The target is a bacterial ferrous iron transporter FeoA-like domain-containing protein.

Target sequence: MVPLEFLRAGEWAEVEQVVGDGDWVHRMAELGLRTGCKLQMLRPGSPCMLAVGATKLCLRCDDCGQVLVRPVSDRVRM

Starting nanobody binder, numbered sequentially along the chain: QVQLQESGGGLVQAGGSLRLSCAASERLSSIYIIGWYRQAPGKEREFVATIRRSGRILYADSVKGRFTISRDNAKNTVYLQMNSLKPEDTAVYYCAAFARRGGRWQPYWGQGTQVTVSS

Backbone model:
């Protein structure tokens, strides 16, 4: 698993863990970023843009916590 | 461009230790996340350890208690101390950073350094 910030544009991933301050973790969960969530990196950076289901999400880097994801392999994306 | 230069890889017997270094071309204070990945032949990339600018550290479960990440801001260098090495730690170890360059935040990768642990 890797930090969300390390995904390349177009890369798919699944959220494995959200770690951080309780309030920050709850905010991420309200945005749909919780264990088992599937997402696509649309635009890397800070802020980054993600696709989560039918919704686009804009996130900044935050020292309060970390979203850890498992990238989908190249064979799955083909 | 942020350039990352890994060093310190090599061959070591099981139970041994190695220290990897990653020299960054930028001040570490301008790098938000820096850390280590590894990739064994035929396997997916695996997160090893990261340190955030704030000092927050995260380890993969497979290396907790054996590996220690640290940094030296004066030298713009991040270290990975690897103790109690096992054959399954054999991989190419990559330094990676998430940093701001030209007004944009981006991930940057080193070229990798080979670590081989013999039984």
């Amino acid at each position: 698993m890797v930090p969300l910030e390390f995904l390349r544009a177009g890369e798919w991933a699944e959220v494995e863990q959200v770690v951080g301050d309780g309030d920050w973790v709850h905010r991420m969960a309200e945005l749909g970023l919780r264990t088992g969530c599937k997402l696509q990196m649309l635009r890397p950076g800070s802020p980054c843009m993600l696709a989560v289901g039918a919704t686009k999400l804009c996130l900044r880097c935050d020292d309060c916590g970390q979203v850890l994801v498992r990238p989908v392999s190249d064979r799955v994306r083909m | 461009q942020v350039q990352l230069q890994e060093s310190g890889g090599g061959l070591v017997q099981a139970g041994g230790s190695l220290r990897l270094s990653c020299a960054a071309s930028e001040r570490l204070s301008s790098i938000y996340i820096i850390g280590w990945y590894r990739q064994a032949p035929g396997k997916e990339r695996e997160f090893v350890a990261t340190i955030r600018r704030s000092g927050r550290i995260l380890y993969a479960d497979s290396v907790k208690g054996r590996f220690t990440i640290s940094r030296d801001n004066a030298k713009n260098t991040v270290y990975l101390q690897m103790n109690s090495l096992k054959p399954e730690d054999t991989a190419v170890y990559y330094c990676a950073a998430f940093a701001r360059r030209g007004g944009r935040w981006q991930p940057y990768w080193g070229q990798g350094t080979q670590v081989t642990v013999s039984s």

All structures and binding outcomes here are computed predictions, not assay measurements.

## Trial 1: position 52

Think of arginine 52 to asparagine, in the binder's CDR2 loop, as a predicted downgrade to binding. Neither this variant nor the starting design can be placed reliably on the target, so contacts cannot explain the drop. The starting design remains the incumbent.

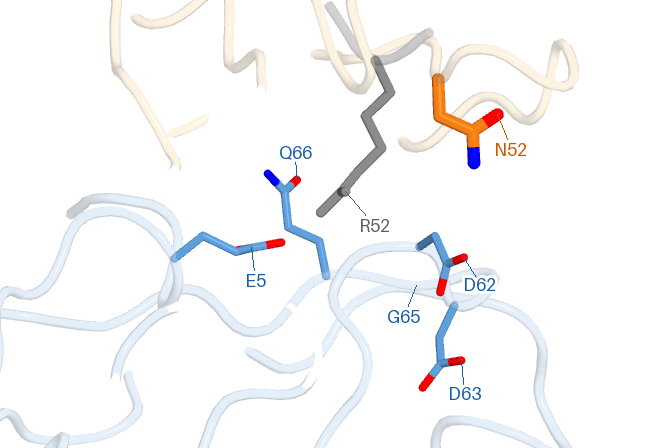
Arginine 52 to asparagine near target Glu5 and Gln66, with the old side chain gray, the new one orange and target residues blue. In every panel, a dashed line is a polar contact in that particular model; the description keeps to bonds found in a majority of the models.

## Trial 2: position 107

Proline 107 to lysine, in CDR3, is evaluated for binding, and the computed call is unfavorable. A rigid ring gives way to a flexible, charged chain, but there is no dependable interface to interpret.

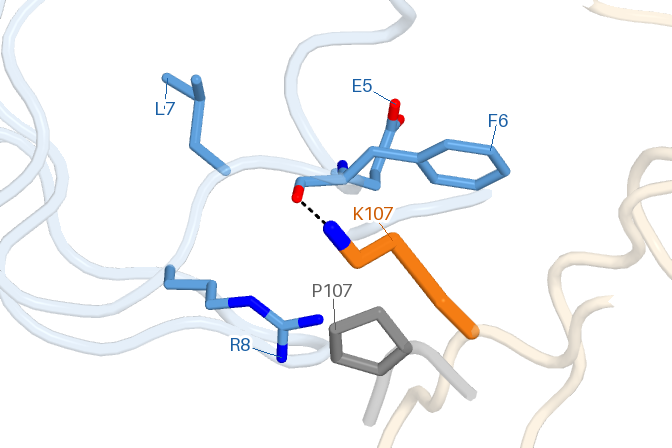
Proline 107 to lysine near target Phe6 and Arg8.

## Trial 3: position 98

With phenylalanine 98 to arginine in CDR3, the binder is predicted to perform worse than the incumbent. Trading a hydrophobic ring for a charge may be costly, though the binding geometry remains uncertain.

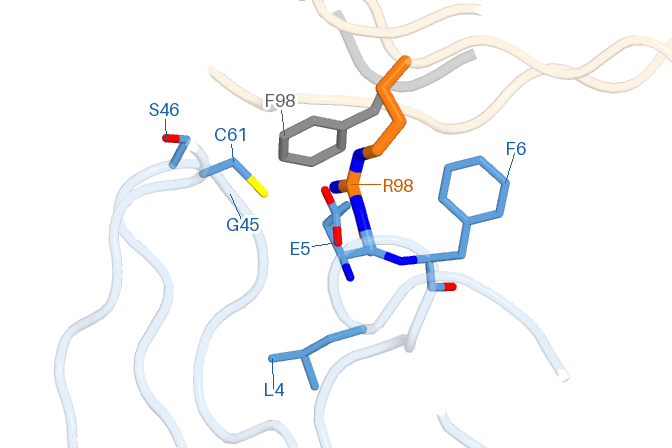
Phenylalanine 98 to arginine near target Glu5, Phe6 and Cys61.

## Trial 4: positions 33, 54 and 58

For isoleucine 33 to glycine in CDR1, with serine 54 to glycine and leucine 58 to isoleucine in CDR2, the predicted effect on binding is unfavorable. The glycines may loosen the loops, but no reliable contacts are available to test that idea.

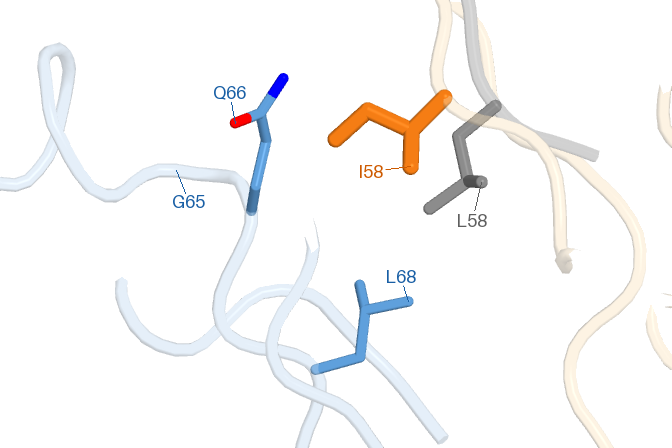
Leucine 58 to isoleucine near target Gly65, Gln66 and Leu68.

## Trial 5: positions 50, 54 and 107

The short version for threonine 50 to phenylalanine, serine 54 to tyrosine and proline 107 to lysine: worse predicted binding. Two new CDR2 aromatics do not rescue the lysine tried earlier, and the binder's placement stays unresolved.

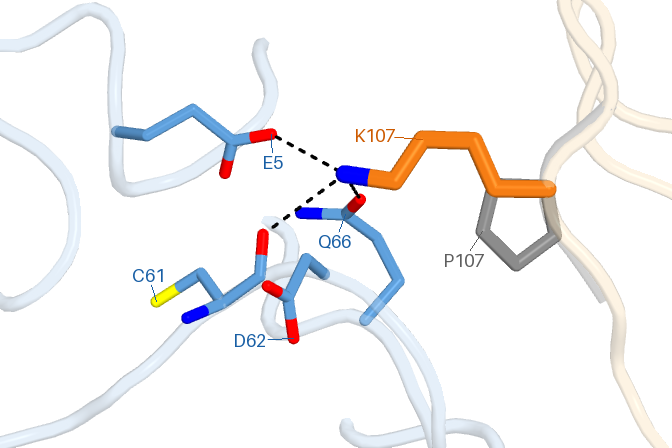
Proline 107 to lysine near target Glu5 and Asp62, with the old binder laid onto the new pose.

## Trial 6: positions 56, 58 and 105

Think of arginine 56 to tyrosine, leucine 58 to isoleucine and tryptophan 105 to asparagine as jointly neutral for predicted binding.

This variant does have interpretable contacts. In CDR2, Tyr56 only grazes target Gly20 and Asp63 through Gly65, while Ile58 rests against target Val19 and Gln66. In CDR3, Asn105 meets target Gly45 and hydrogen-bonds to the backbone of target Ser46. These bring no clear advantage, and the starting design stays.

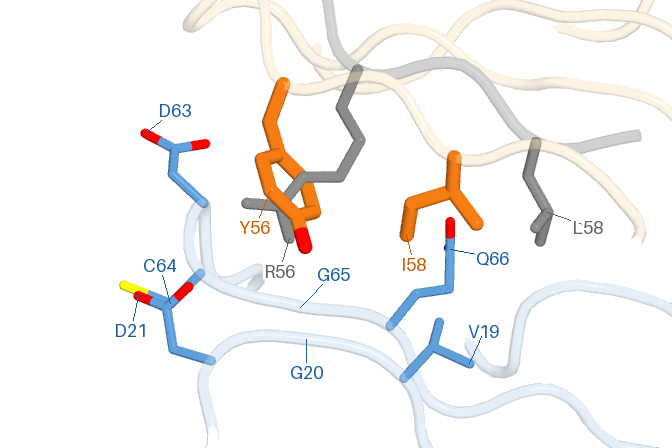
Arginine 56 to tyrosine and leucine 58 to isoleucine near target Val19, Asp63 and Gln66.

## Trial 7: positions 52, 96 and 98

Arginine 52 to tyrosine, alanine 96 to isoleucine and phenylalanine 98 to tyrosine are evaluated together, and the computed call on binding is unfavorable. CDR2 loses a charge and CDR3 gains bulk, but without a trustworthy pose the cause is unclear.

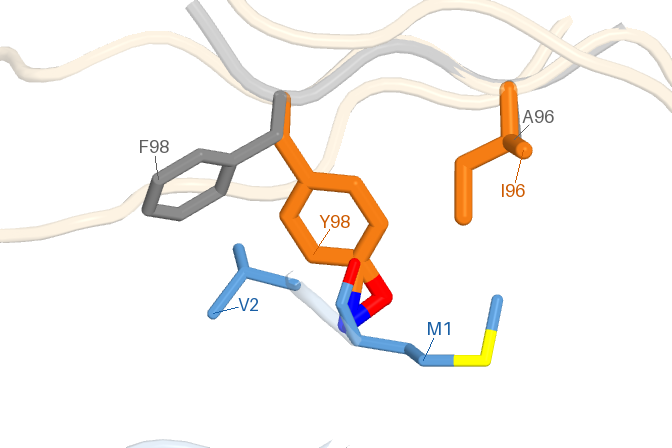
Phenylalanine 98 to tyrosine and alanine 96 to isoleucine near target Met1 and Val2, with the old binder laid onto the new pose.

## Trial 8: positions 58, 98 and 102

With leucine 58 to tyrosine, phenylalanine 98 to leucine and glycine 102 to serine, the binder is predicted to perform far better than the incumbent.

A defined interface replaces an uncertain one. Binder Tyr58 lies against target Val19, Gly65 and Gln66, and binder Leu98 against target Glu5 and Phe6. Ser102, in CDR3, makes no lasting contact. The broad tyrosine ring may suit the target's strand surface while leucine supplies hydrophobic contact, but neither contribution is isolated. All three substitutions carry forward.

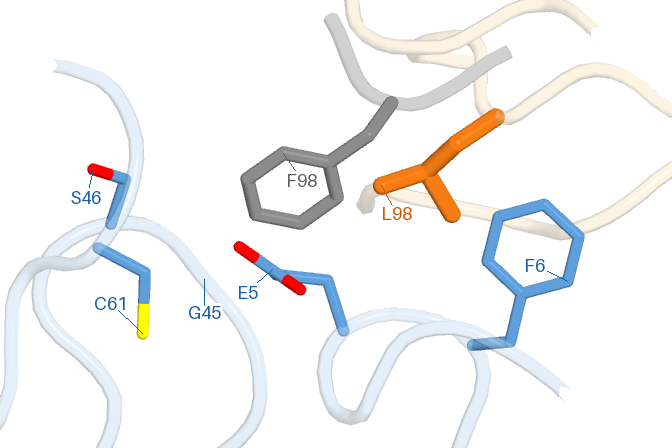
Phenylalanine 98 to leucine near target Glu5 and Phe6.

## Trial 9: positions 33, 98 and 107

For isoleucine 33 to lysine, leucine 98 to valine and proline 107 to tryptophan, the predicted effect on binding is strongly unfavorable.

In the incumbent, all three positions touch target Phe6. Binder Ile33 and Leu98 also meet target Glu5, and Ile33 reaches target Pro3. The variant has no settled pose. Adding a charge, shortening one side chain and enlarging another plausibly disrupts this hydrophobic cluster, though the blame cannot be divided.

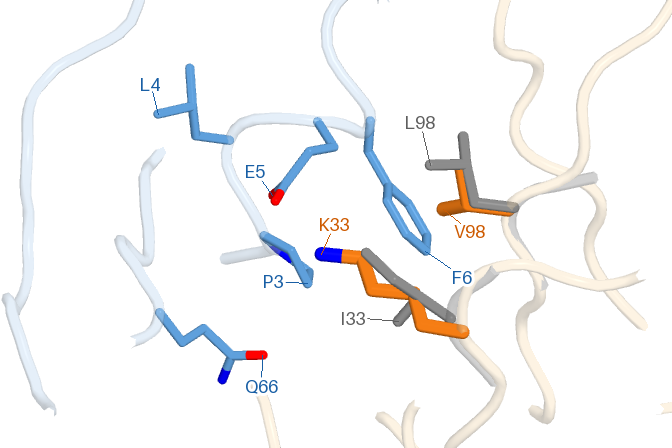
Isoleucine 33 to lysine and leucine 98 to valine near target Pro3, Glu5 and Phe6, with the variant laid onto the incumbent's pose.

## Trial 10: positions 50, 52 and 56

The short version for threonine 50 to methionine, arginine 52 to serine and arginine 56 to serine: far worse predicted binding.

Beforehand, binder Thr50 and Arg52 hydrogen-bond to target Gln66, and Arg52 forms a salt bridge with target Glu5. Binder Arg56 pairs with target Asp21 and bonds to the backbone of target Asp63 and Cys64. Afterward the binder cannot be placed reliably, perhaps because methionine lacks threonine's hydroxyl and serine has neither arginine's reach nor its charge.

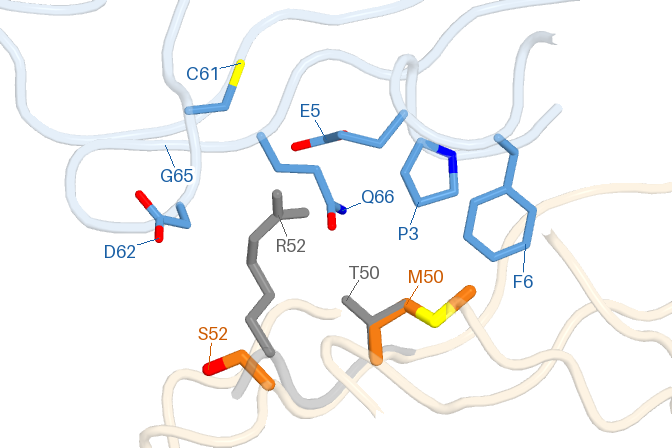
Threonine 50 to methionine and arginine 52 to serine near target Glu5 and Gln66, with the variant laid onto the incumbent's pose.

## Trial 11: positions 56, 57 and 106

Think of arginine 56 to lysine, isoleucine 57 to leucine and glutamine 106 to arginine as a predicted upgrade to binding.

Binder Lys56 keeps the hydrogen bond to the backbone of target Asp63 but loses the links to target Asp21 and Cys64. Position 57 has no stable contact in either form. In CDR3, Arg106 brings a like charge near target Arg8, where glutamine had no steady partner. These changes do not explain the gain, although new packing between binder Trp105 and target Pro44 may help. All three substitutions are kept.

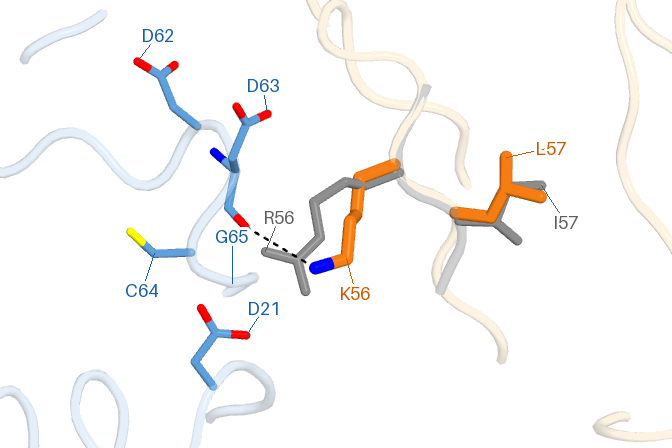
Arginine 56 to lysine and isoleucine 57 to leucine near target Asp21, Asp63 and Cys64.

## Trial 12: position 52

Arginine 52 to tyrosine is evaluated alone, and the computed call on binding is strongly unfavorable. Arginine forms a salt bridge with target Glu5 and a hydrogen bond with target Gln66, whereas tyrosine leaves no dependable pose. A neutral, rigid ring probably cannot replace a long, positive side chain serving both partners.

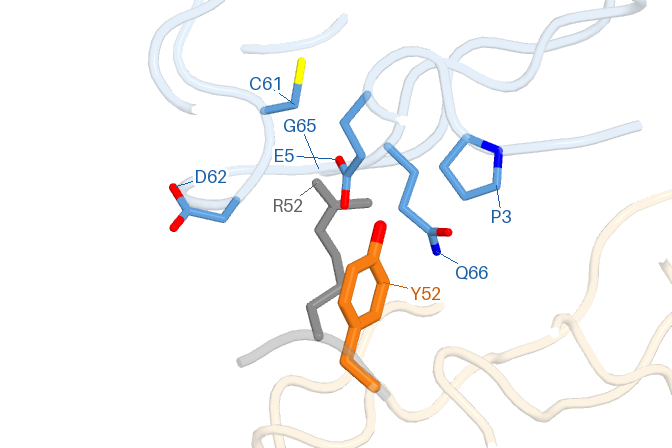
Arginine 52 to tyrosine near target Glu5, Asp62 and Gln66.

## Trial 13: positions 98, 99 and 100

With leucine 98 to tyrosine, alanine 99 to leucine and arginine 100 to glutamate, all in CDR3, the binder is predicted to perform better than the incumbent.

Binder Tyr98 retains contact with target Glu5 and Phe6, reaches target Cys61 and hydrogen-bonds to the backbone of target Gly45. Positions 99 and 100 have no persistent contacts before or after. Elsewhere, binder Tyr32 trades a hydrogen bond to target Ser46 for packing against Cys61, binder Trp105 gains contact with that same serine, and framework Phe47 makes a backbone-to-backbone hydrogen bond with target Met1.

Tyrosine may help by combining a ring with a hydroxyl, but it is not isolated here and also appears in the unfavorable trial 7. All three substitutions join the incumbent.

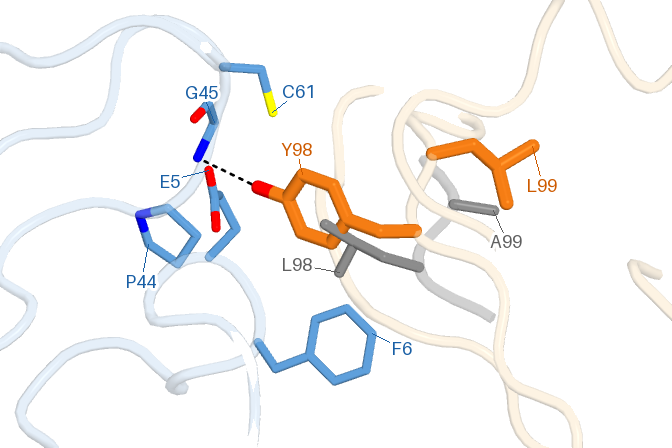
Leucine 98 to tyrosine and alanine 99 to leucine near target Phe6, Gly45 and Cys61.

## Trial 14: position 54

For serine 54 to phenylalanine, in CDR2, the predicted effect on binding is favorable.

Serine has no steady partner, while Phe54 rests against target Asp63 and hydrogen-bonds to it through its own backbone. The backbones of binder Arg53 and Gly55 also gain bonds to that aspartate, and binder Arg52 gains one to the backbone of target Asp62. Binder Tyr98 loses contact with target Cys61.

The ring may settle the loop so that its backbone amides surround the carboxylate. Any such benefit could depend on context, since tyrosine here is part of the unfavorable trial 5. The substitution is kept.

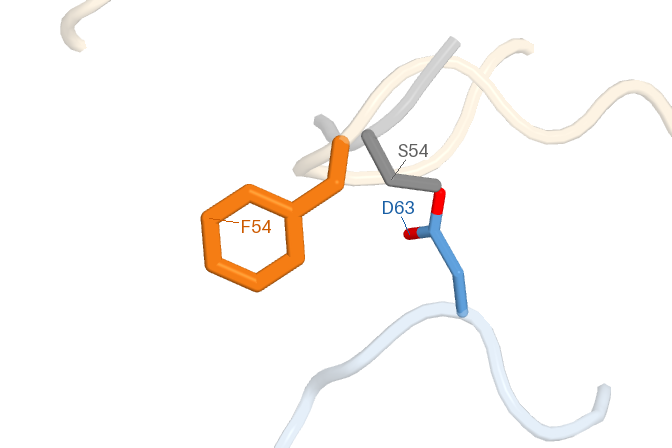
Serine 54 to phenylalanine beside target Asp63.

## Trial 15: positions 52, 54 and 105

The short version for arginine 52 to glutamine, phenylalanine 54 to leucine and tryptophan 105 to phenylalanine: far worse predicted binding.

In the incumbent, Arg52 links target Glu5, Asp62, Gly65 and Gln66, Phe54 covers target Asp63, and Trp105 lies along target Pro44 through Ser46. With three smaller side chains, the placement becomes uncertain. Losing arginine could suffice, given trial 12, but the other substitutions may contribute.

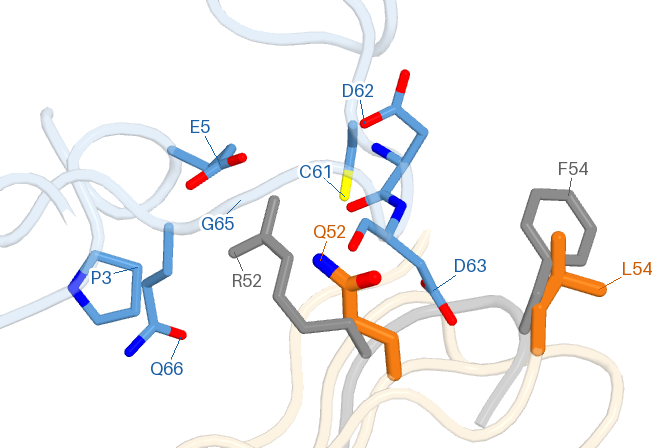
Arginine 52 to glutamine and phenylalanine 54 to leucine near target Glu5 and Asp63, with the variant laid onto the incumbent's pose.

## Trial 16: positions 52, 58 and 96

Think of arginine 52 to serine, tyrosine 58 to isoleucine and alanine 96 to leucine as a large predicted downgrade to binding.

No reliable pose remains. Serine cannot form the salt bridge with target Glu5. Isoleucine lacks the ring and hydroxyl of binder Tyr58, which covers target Val19, Gly65 and Gln66 and bonds to the backbone of target Asp63 and Gly65. Leucine may crowd target Phe6, which binder Ala96 already touches. These effects cannot be separated.

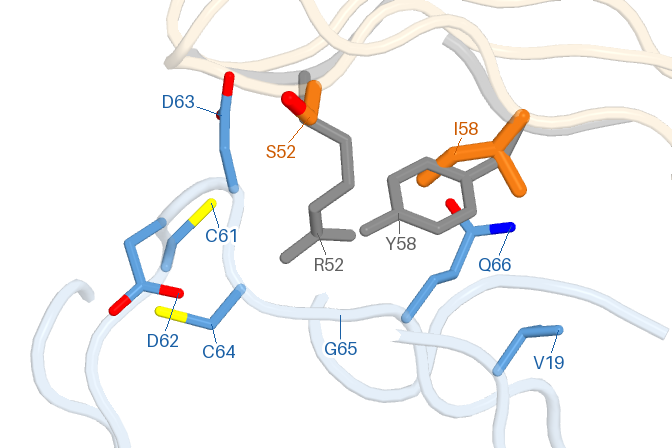
Tyrosine 58 to isoleucine and arginine 52 to serine near target Val19, Gly65 and Gln66, with the variant laid onto the incumbent's pose.

## What the predictions favor

The best design comes from trial 14 and carries the substitutions of trials 8, 11, 13 and 14, with tyrosine superseding leucine at position 98. Its interface is confidently modelled, and its predicted binding is far better than the starting design's.

Final sequence: QVQLQESGGGLVQAGGSLRLSCAASERLSSIYIIGWYRQAPGKEREFVATIRRFGKLYYADSVKGRFTISRDNAKNTVYLQMNSLKPEDTAVYYCAAYLERSGRWRPYWGQGTQVTVSS

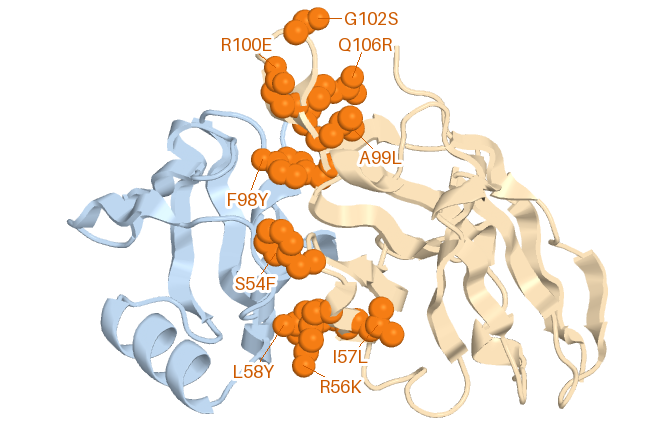
The whole final complex, with the target pale blue, the binder pale orange and side chains that differ from the start as orange spheres.

The predictions most clearly favor arginine at binder position 52, facing target Glu5. Around it, they favor Thr50 bonding to target Gln66, aromatic Tyr58 across the target's strands, and Phe54 in a loop whose backbone grips target Asp63.

They also favor a close hydrophobic fit around target Phe6, supplied by binder Ile33, Ala96, Tyr98 and Pro107 with framework Tyr37 and Trp109. Binder Trp105 covers the target's Pro44 loop, and the framework backbone at Arg45 and Phe47 bonds to target Met1, although no trial tests the framework.

The predictions argue against replacing Arg52, since every variant lacking it fares worse. More tentatively, because the evidence comes mostly from combined substitutions, they disfavor putting charge or ill-fitting bulk beside target Phe6 and stripping the hydroxyls from binder positions 50 and 58.